# Designing an antibody against MerR

A surface that mixes positive, negative and nonpolar groups poses a chemical problem: a side chain that suits one patch may be repelled by the next, and a polar group that gives up water needs a partner in return. This site on the bacterial regulatory protein MerR is such a surface, with arginines, glutamates and aliphatic residues lying mostly along helices. All structures and binding effects here are computed predictions, not experimental results.

Target sequence: MLQTEKRYYSLQIVATTLGVHPQAIRLYEREGLISSMRCGSERYYTISQIERLRVIVQLRQELGVNLAGIEVILHMRDRLQTLSQKADTSPEPGPDFKPPAKITIPIRHES

Starting antibody Fv: VH: EVQLLESGGGLVQPGGSLRLSCAASGFTHSSSSMGWVRQAPGKGLEWVSSISYAGYNKYYADSVKGRFTISRDNSKNTLYLQMNSLRAEDTAVYYCAKYPADDDALGQDYWGQGTLVTVSS VL: DIQMTQSPSSLSASVGDRVTITCRASQYLDFDLNWYQQKPGKAPKLLIYSASKLQSGVPSRFSGSGSGTDFTLTISSLQPEDFATYYCQQEGTTPETFGQGTKVEIK

In silico complex, binder last:
Amino acid sequence: MLQTEKRYYSLQIVATTLGVHPQAIRLYEREGLISSMRCGSERYYTISQIERLRVIVQLRQELGVNLAGIEVILHMRDRLQTLSQKADTSPEPGPDFKPPAKITIPIRHES
Amino acid sequence: EVQLLESGGGLVQPGGSLRLSCAASGFTHSSSSMGWVRQAPGKGLEWVSSISYAGYNKYYADSVKGRFTISRDNSKNTLYLQMNSLRAEDTAVYYCAKYPADDDALGQDYWGQGTLVTVSS
Amino acid sequence: DIQMTQSPSSLSASVGDRVTITCRASQYLDFDLNWYQQKPGKAPKLLIYSASKLQSGVPSRFSGSGSGTDFTLTISSLQPEDFATYYCQQEGTTPETFGQGTKVEIK
């Protein structure tokens, strides 16, 4: 198993990269579809949360799936990972996303 | 026109149970988060609970965790609050509220008229 | 939990007055701050969301400002229908929390 340093990306960078309004990302977080770390006034996202967000955006914008349907899809994917026990499956499927920039913040290891 | 109508309030003894319902119309129920906010007589507003679009994510105020359960039936356009182990401090008007369907809006944009729950021996 | 403290707790004003109500959060907020109006015996009504955005159907005499921990609701020219209790609410973290309210009364 390879251990890597956690990287966090700001709300603005994620929103710009994915072509969505920052408030849409905040709505998805309120609904429990993704999660963030807070640092002062800023929200930061891990790579795995960005991959989830990419799936949400693709389903929403490209396939026209409503947010309730997206919730069900993500719930089912999470349940499948739990049944697999060790996350033997590949990382969450989605478009090839490469964030344009990273922000390394003072690490919030307590979360 | 968005309309929310609460029911199920009443008088109950401490330790008792009640189930509140909120009938919704005038919007696509599955496109909005829903919640409950209460107001004790002569007091301010207190958020109680909220539930995600499909109902898989549920959130509670600490004062009600373990005693209250929020749920929704999108096929019936109805929100529920099951209240168990009721206490005197749960006495309040309970409002059903909806969150906006728009991705860029916040707040509870529509509210029901409220239903009174009185917990008294 | 984020505590929301409103100031003042009550105020008296005349029709036409400029009214300012403040709300302070115990922790930093972005723009996740909403304002509500409530009249006796009625449900609350959303006025301002996201700190400064006016809800549809709300008169333009209402405005919101602020960020971080300090937020303000302003009524530029008080009308007879504006005598009510006003609440701020944070929606940035669970549990969502309301201020204790500010009662605006006729002088």
């Amino acid at each position: 198993m390879l251990q890597t340093e956690k990287r966090y990306y700001s709300l603005q960078i994620v929103a710009t990269t994915l072509g969505v309004h920052p408030q849409a990302i905040r709505l998805y977080e309120r609904e429990g579809l993704i999660s963030s770390m807070r640092c002062g006034s800023e929200r930061y996202y891990t790579i795995s949360q960005i991959e989830r967000l990419r799936v949400i955006v693709q389903l929403r914008q490209e396939l026209g799936v409503n947010l309730a349907g997206i919730e069900v899809i993500l719930h089912m994917r999470d349940r499948l990972q739990t049944l697999s026990q060790k996350a033997d499956t590949s990382p969450e499927p989605g478009p090839d996303f490469k964030p344009p920039a990273k922000i390394t913040i003072p690490i919030r290891h307590e979360s | 026109e968005v309309q929310l109508l609460e029911s199920g309030g009443g008088l109950v003894q401490p330790g008792g149970s009640l189930r509140l319902s909120c009938a919704a119309s005038g919007f696509t129920h599955s496109s909005s988060s829903m919640g409950w906010v209460r107001q004790a007589p002569g007091k301010g507003l207190e958020w109680v609970s909220s539930i995600s679009y499909a109902g898989y994510n549920k959130y509670y105020a600490d004062s009600v965790k373990g005693r209250f359960t929020i749920s929704r039936d999108n096929s019936k356009n109805t929100l529920y609050l099951q209240m168990n182990s009721l206490r005197a401090e749960d006495t309040a008007v309970y409002y059903c509220a909806k969150y906006p369907a728009d991705d860029d809006a916040l707040g509870q944009d529509y509210w029901g008229q409220g239903t009174l729950v009185t917990v008294s021996s | 939990d984020i505590q929301m403290t409103q100031s003042p707790s009550s105020l008296s004003a005349s029709v036409g007055d400029r009214v300012t109500i403040t709300c302070r959060a115990s922790q930093y907020l972005d723009f996740d701050l909403n304002w509500y109006q409530q009249k006796p015996g009625k449900a609350p009504k959303l006025l301002i969301y996201s700190a400064s955005k006016l809800q549809s159907g709300v008169p333009s005499r209402f405005s919101g400002s602020g960020s971080g921990t300090d937020f303000t609701l302003t009524i530029s020219s008080l009308q007879p229908e504006d005598f009510a209790t006003y609440y701020c609410q944070q929606e940035g973290t669970t549990p969502e929390t309301f201020g204790q309210g500010t009662k605006v009364e006729i002088k």

HC and LC denote the antibody's heavy and light chains, each numbered sequentially. At the start, CDR-H2 meets target Glu31 and Glu71, while the light chain faces target Arg26, Arg30 and Arg43. Each variant is made from the best design so far and compared with it.

## 1. LC Gly92 to Asp

Problem: True or false: changing LC Gly92 to Asp, in CDR-L3, has very little effect on predicted binding.

Solution: False; predicted binding improves. Glycine offers only a backbone hydrogen bond to target Arg43. Aspartate keeps it, adds one to Arg26, and forms salt bridges with target Arg26, Arg38 and Arg43. Nearby, target Arg30 switches its salt bridge from LC Glu91 to LC Asp32. Placing a carboxylate among the arginines probably explains the gain. The mutation is carried forward.

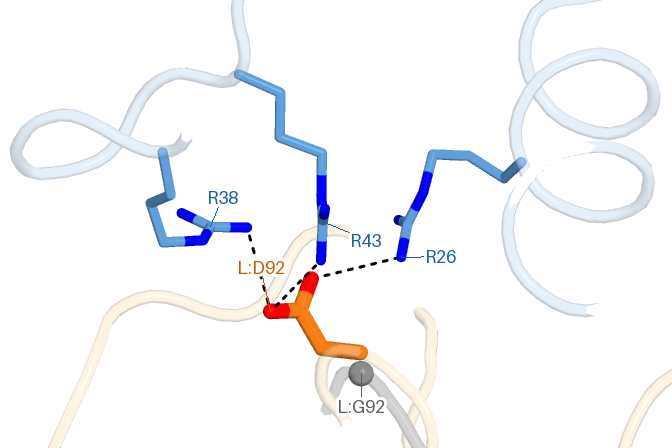
LC Gly92 to Asp with target Arg26, Arg38 and Arg43, showing the old side chain in gray, the new in orange and the target's residues in blue. These views use one predicted model apiece and draw its polar contacts as dashes; a bond that most other predictions lack is treated as absent in the text.

## 2. HC Asp104 to Glu

Problem: Should HC Asp104 to Glu, in CDR-H3, be considered a predicted gain-of-binding variant?

Solution: No, the predicted effect is neutral. Aspartate only grazes target Gln23, whereas the longer glutamate rests against target His21. HC Asp103 also gains a hydrogen bond to target Tyr28. The new side chain finds no salt bridge, which may be why its reach brings no benefit. Asp104 stays.

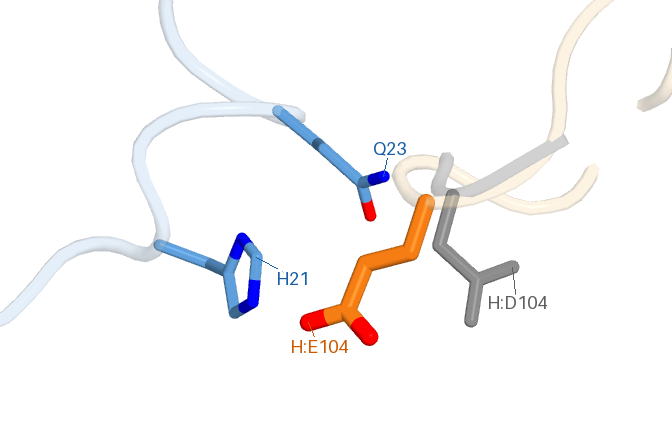
HC Asp104 to Glu with target His21 and Gln23.

## 3. HC Tyr53 to Met

Problem: Going by the predictions, should I prioritize HC Tyr53 to Met, in CDR-H2, when choosing binders to make?

Solution: Yes, prioritize it; predicted binding rises. Both residues lie against target Glu31, Leu67 and Ala68 and hydrogen-bond to Glu71 through the backbone. Methionine adds a backbone hydrogen bond to Glu31, although LC Asp92 loses its salt bridge with target Arg26. A flexible nonpolar chain may fit this patch more easily than a ring, letting the backbone settle. Met53 joins Asp92 in the best design so far.

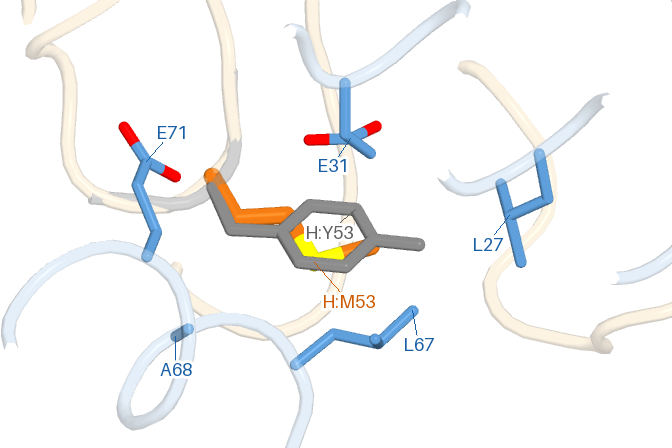
HC Tyr53 to Met with target Leu27, Glu31, Leu67, Ala68 and Glu71.

## 4. HC Ala101 to Thr

Problem: Does HC Ala101 to Thr, in CDR-H3, leave predicted binding unchanged?

Solution: Yes, it is essentially unchanged. Neither residue makes lasting contact with the target, so threonine's extra hydroxyl and methyl groups appear to have nothing there to work with. Ala101 is retained.

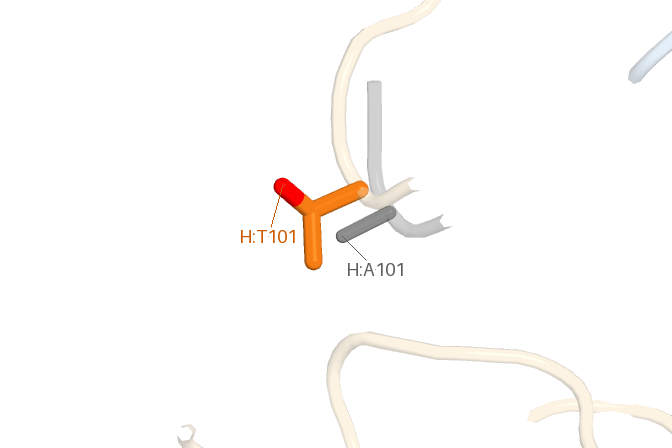
HC Ala101 to Thr, with no target residue near enough to draw.

## 5. HC Ser52 to Tyr

Problem: Could HC Ser52 to Tyr, in CDR-H2, cost the binder some of its predicted grip?

Solution: Yes, the predicted grip loosens greatly. Serine hydrogen-bonds to target Glu71. Tyrosine instead bonds to the backbone of target Arg30 and presses against Arg30, Glu31 and Gly32. HC Met53 loses its contacts with Glu31, and HC Asn57 shifts from Gly32 toward Glu71. The rigid ring seems to disturb the seating of the loop, outweighing its new contacts. Ser52 stays.

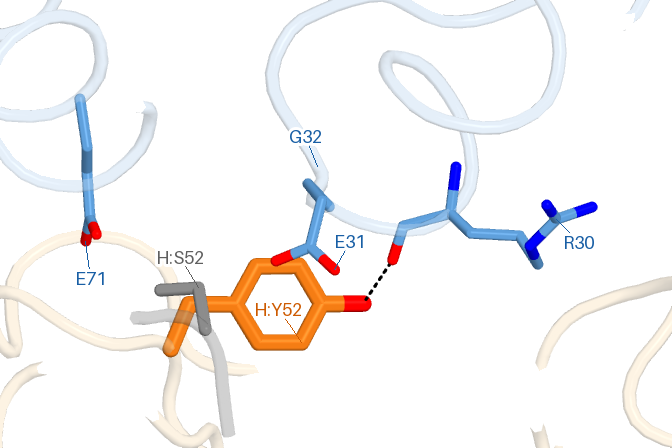
HC Ser52 to Tyr with target Arg30, Glu31, Gly32 and Glu71.

## 6. LC Ser50 to Thr

Problem: True or false: changing LC Ser50 to Thr, in CDR-L2, has very little effect on predicted binding.

Solution: True. Both side chains carry a hydroxyl, and both hydrogen-bond to target Gln23. The added methyl appears to be tolerated without contributing, and a new backbone hydrogen bond from LC Tyr28 to target Arg38 brings no evident advantage. The mutation is not kept.

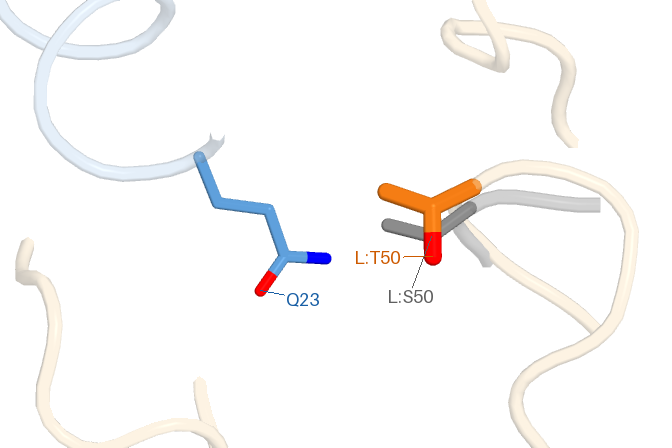
LC Ser50 to Thr with target Gln23.

## 7. HC Ser52 to Lys

Problem: Should HC Ser52 to Lys be considered a predicted gain-of-binding variant?

Solution: No, predicted binding is about the same. Lysine gives up serine's hydrogen bond to target Glu71, bonds to the backbone of Arg30 and lies along Glu31. HC Met53 and HC Asn57 rearrange much as they do with tyrosine, so those shifts alone cannot explain tyrosine's penalty. Lysine's flexibility and its positive charge near the glutamates may compensate, though no salt bridge appears. Ser52 remains.

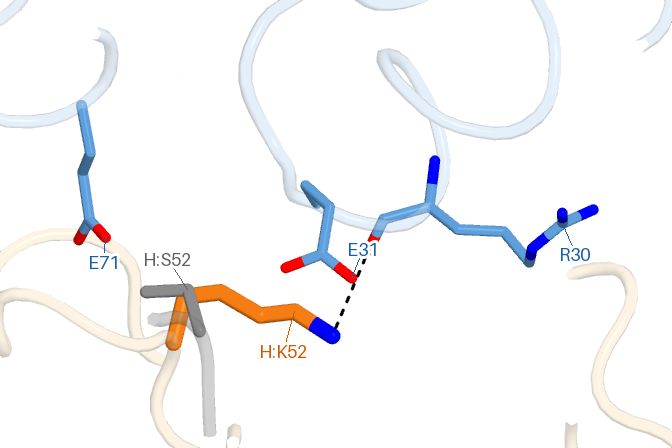
HC Ser52 to Lys with target Arg30, Glu31 and Glu71.

## 8. HC Tyr99 to Phe

Problem: Going by the predictions, should I prioritize HC Tyr99 to Phe, in CDR-H3?

Solution: There is no particular reason to; predicted binding holds level. Neither ring touches the target consistently in this comparison, which suggests the hydroxyl is dispensable. Elsewhere, HC Asp103 gains a hydrogen bond to target Tyr28 while LC Lys53 loses one to target Gln23. Tyr99 is retained.

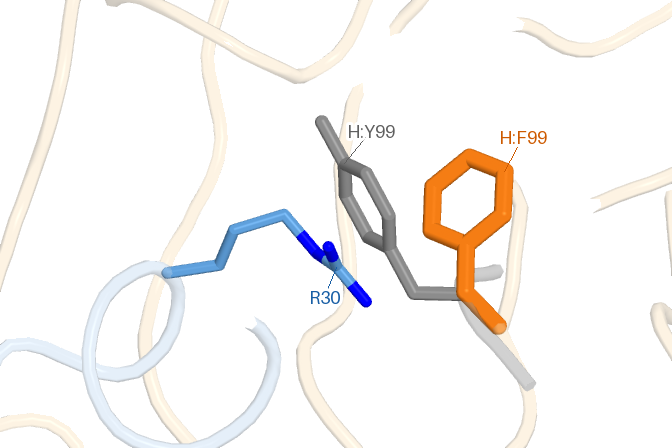
HC Tyr99 to Phe with target Arg30.

## 9. HC Asn57 to Asp

Problem: Does HC Asn57 to Asp, in CDR-H2, leave predicted binding unchanged?

Solution: No, predicted binding goes down. Asparagine hydrogen-bonds to the backbone of target Glu31 and sits against Gly32. Aspartate keeps the Gly32 contact but loses the hydrogen bond and brings a negative charge close to target Glu71. The shapes are nearly identical, so the missing amide donor and the repulsion are the likely causes. Asn57 stays.

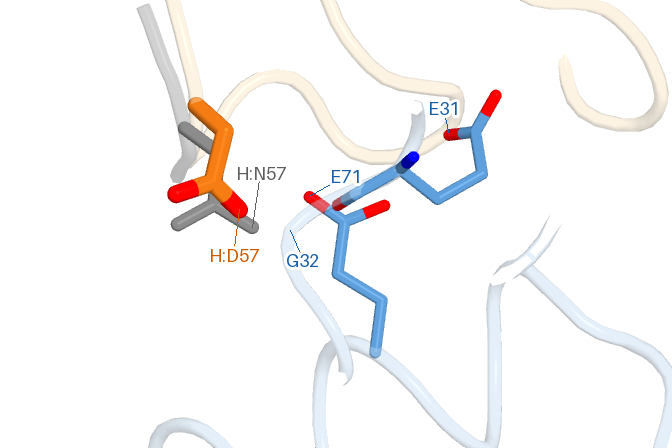
HC Asn57 to Asp with target Glu31, Gly32 and Glu71.

## 10. LC Asp32 to Tyr

Problem: Could LC Asp32 to Tyr, in CDR-L1, cost the binder some of its predicted grip?

Solution: No, the predicted grip tightens. Aspartate's salt bridge with target Arg26 gives way to tyrosine lying against that arginine. New backbone hydrogen bonds link HC Asp104 to target Gln23 and LC Tyr28 to target Arg38, while LC Asp30 loses its salt bridges with Arg38 and Arg43. Arginine offers a broad surface as well as a charge, and a longer side chain may cover it better, though the other shifts could also matter. Tyr32 is carried forward with Asp92 and Met53.

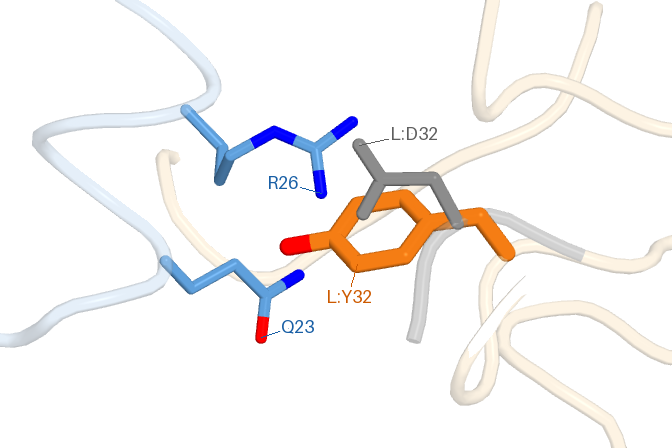
LC Asp32 to Tyr with target Gln23 and Arg26.

## 11. HC Ser52 to Gly

Problem: True or false: changing HC Ser52 to Gly has very little effect on predicted binding.

Solution: False; predicted binding deteriorates. Serine now rests against target Glu31 besides hydrogen-bonding to Glu71, whereas glycine merely brushes Glu71. HC Met53 loses its hold on Glu31, and HC Asn57 moves toward Glu71. Smallness alone is apparently insufficient: glycine removes the hydroxyl, offers nothing in exchange and may loosen the loop. Ser52 is retained.

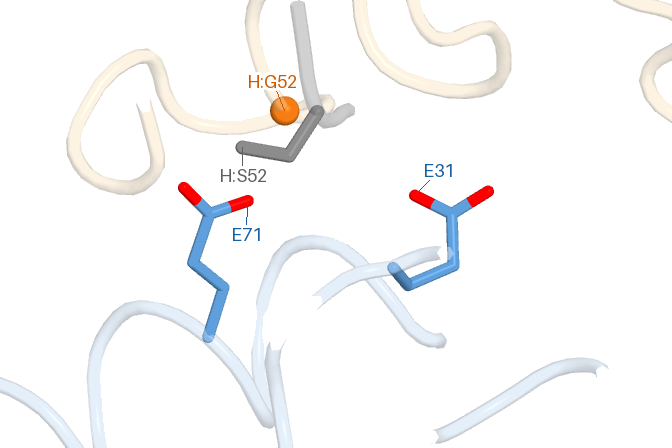
HC Ser52 to Gly with target Glu31 and Glu71.

## 12. HC Ser52 to His

Problem: Should HC Ser52 to His be considered a predicted gain-of-binding variant?

Solution: No, it is predicted to lose a great deal of binding. Histidine contacts target Glu31 and Glu71 but does not reproduce serine's hydrogen bond, and HC Met53 again parts from Glu31. Together with tyrosine, this suggests that rigid rings fit poorly in a space where flexible lysine can adapt. Ser52 stays.

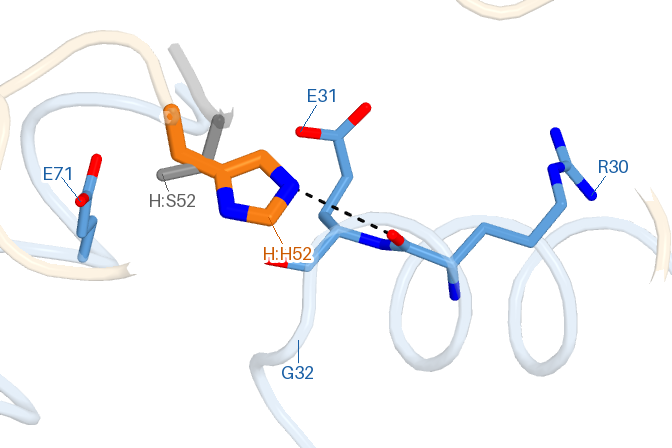
HC Ser52 to His with target Arg30, Glu31, Gly32 and Glu71.

## 13. HC Asp103 to Pro

Problem: Going by the predictions, should I prioritize HC Asp103 to Pro, in CDR-H3?

Solution: No, deprioritize it; predicted binding falls. Aspartate sits against target Leu27 and forms a salt bridge with target Arg60. Proline has no charge and scarcely reaches Leu27. Losing these interactions probably accounts for the drop, and proline may also restrict the loop's backbone. Asp103 remains.

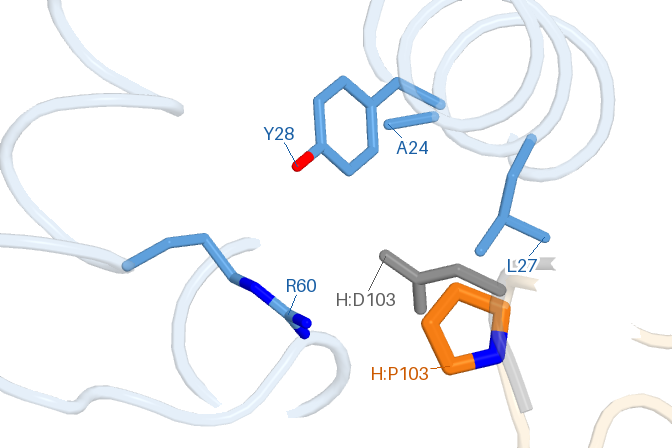
HC Asp103 to Pro with target Ala24, Leu27, Tyr28 and Arg60.

## 14. HC Ala101 to Thr

Problem: With LC Tyr32 now present, does HC Ala101 to Thr leave predicted binding unchanged?

Solution: Yes, it is again about the same. Both residues still lack a steady partner on the target, so the light-chain mutation seems to have opened no opportunity here. Ala101 stays.

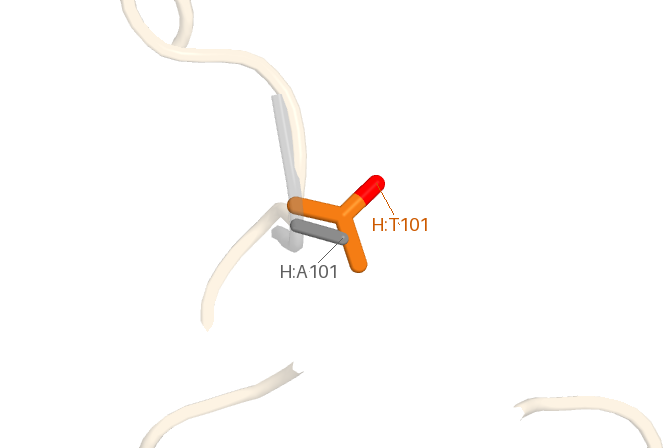
HC Ala101 to Thr, with no target residue within drawing distance.

## 15. LC Lys53 to Arg

Problem: Could LC Lys53 to Arg, in CDR-L2, cost the binder some of its predicted grip?

Solution: No, the predicted grip stays much as before. Lysine only skims target Gln23, and arginine makes no lasting contact. Exchanging one positive side chain for another at the rim of the interface probably leaves little at stake. Lys53 is retained.

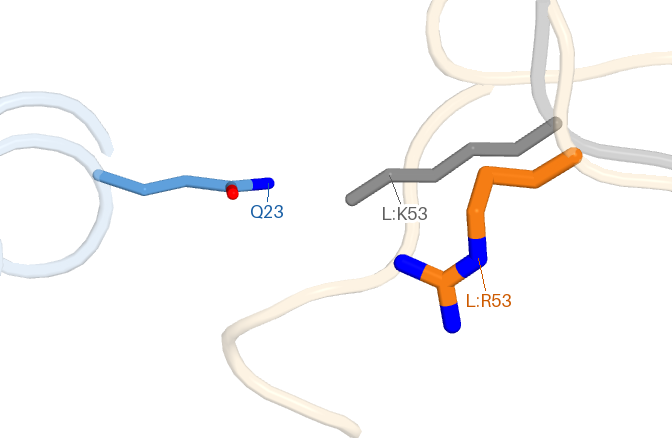
LC Lys53 to Arg with target Gln23.

## 16. LC Tyr32 to Glu

Problem: True or false: changing LC Tyr32 to Glu has very little effect on predicted binding.

Solution: True. Glutamate lies against target Arg26 as tyrosine does, and forms salt bridges with Arg26 and Arg30. LC Asp30 regains its salt bridges, but HC Asp104 loses its bond to target Gln23 and HC Tyr99 its contact with Arg30. These exchanges appear to balance. A ring is therefore not essential; what tyrosine and glutamate share is greater reach than aspartate. Tyr32 stays.

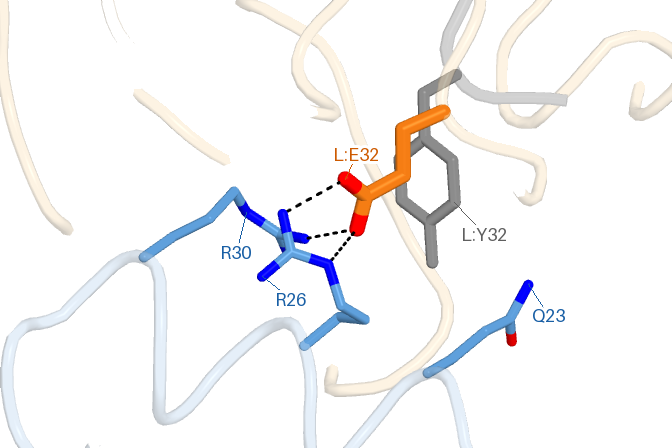
LC Tyr32 to Glu with target Gln23, Arg26 and Arg30.

## 17. LC Tyr28 to Ser

Problem: Should LC Tyr28 to Ser, in CDR-L1, be considered a predicted gain-of-binding variant?

Solution: No, the predicted effect is neutral. Tyrosine leans on target Ser41 and makes a backbone hydrogen bond to target Arg38. Serine lacks that bond and only grazes Ser41. The contacts do not explain why this costs nothing, but they appear dispensable. The mutation is not kept.

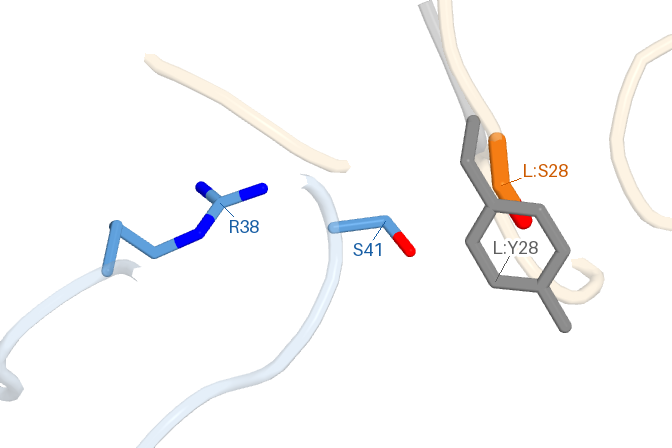
LC Tyr28 to Ser with target Arg38 and Ser41.

## What this target wants from a binder

The best design overall is variant 10, combining HC Tyr53 to Met, LC Asp32 to Tyr and LC Gly92 to Asp. It is predicted to bind far better than the starting antibody, and its interface is modelled with confidence.

Final sequence: VH: EVQLLESGGGLVQPGGSLRLSCAASGFTHSSSSMGWVRQAPGKGLEWVSSISMAGYNKYYADSVKGRFTISRDNSKNTLYLQMNSLRAEDTAVYYCAKYPADDDALGQDYWGQGTLVTVSS VL: DIQMTQSPSSLSASVGDRVTITCRASQYLDFYLNWYQQKPGKAPKLLIYSASKLQSGVPSRFSGSGSGTDFTLTISSLQPEDFATYYCQQEDTTPETFGQGTKVEIK

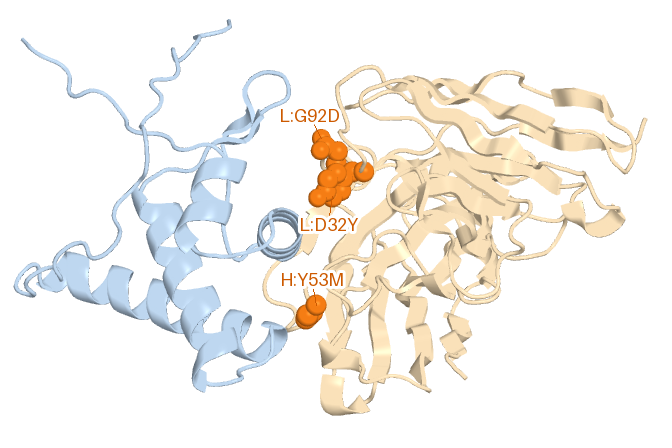
The final complex, with the target in pale blue, the binder in pale orange and the side chains that differ from the start as orange spheres.

Facing the target's arginines, the predictions favor a carboxylate at LC 92, among Arg26, Arg38 and Arg43, and a side chain at LC 32 long enough to lie along Arg26, either tyrosine or glutamate. They also favor keeping aspartate at HC 103, beside target Leu27 and Arg60.

Facing target Glu31 and Glu71, they favor a CDR-H2 loop whose backbone, from HC 53 to 56, hydrogen-bonds to Glu71. That loop does best with flexible, nonpolar methionine at HC 53 against target Leu67 and Ala68, a neutral amide at HC 57, and serine at HC 52, where lysine is also tolerated.

The substitutions tested at HC 99, 101 and 104 and at LC 28, 50 and 53 make little predicted difference. What the predictions disfavor is a ring or glycine at HC 52, proline at HC 103, and a negative charge at HC 57, close to target Glu71.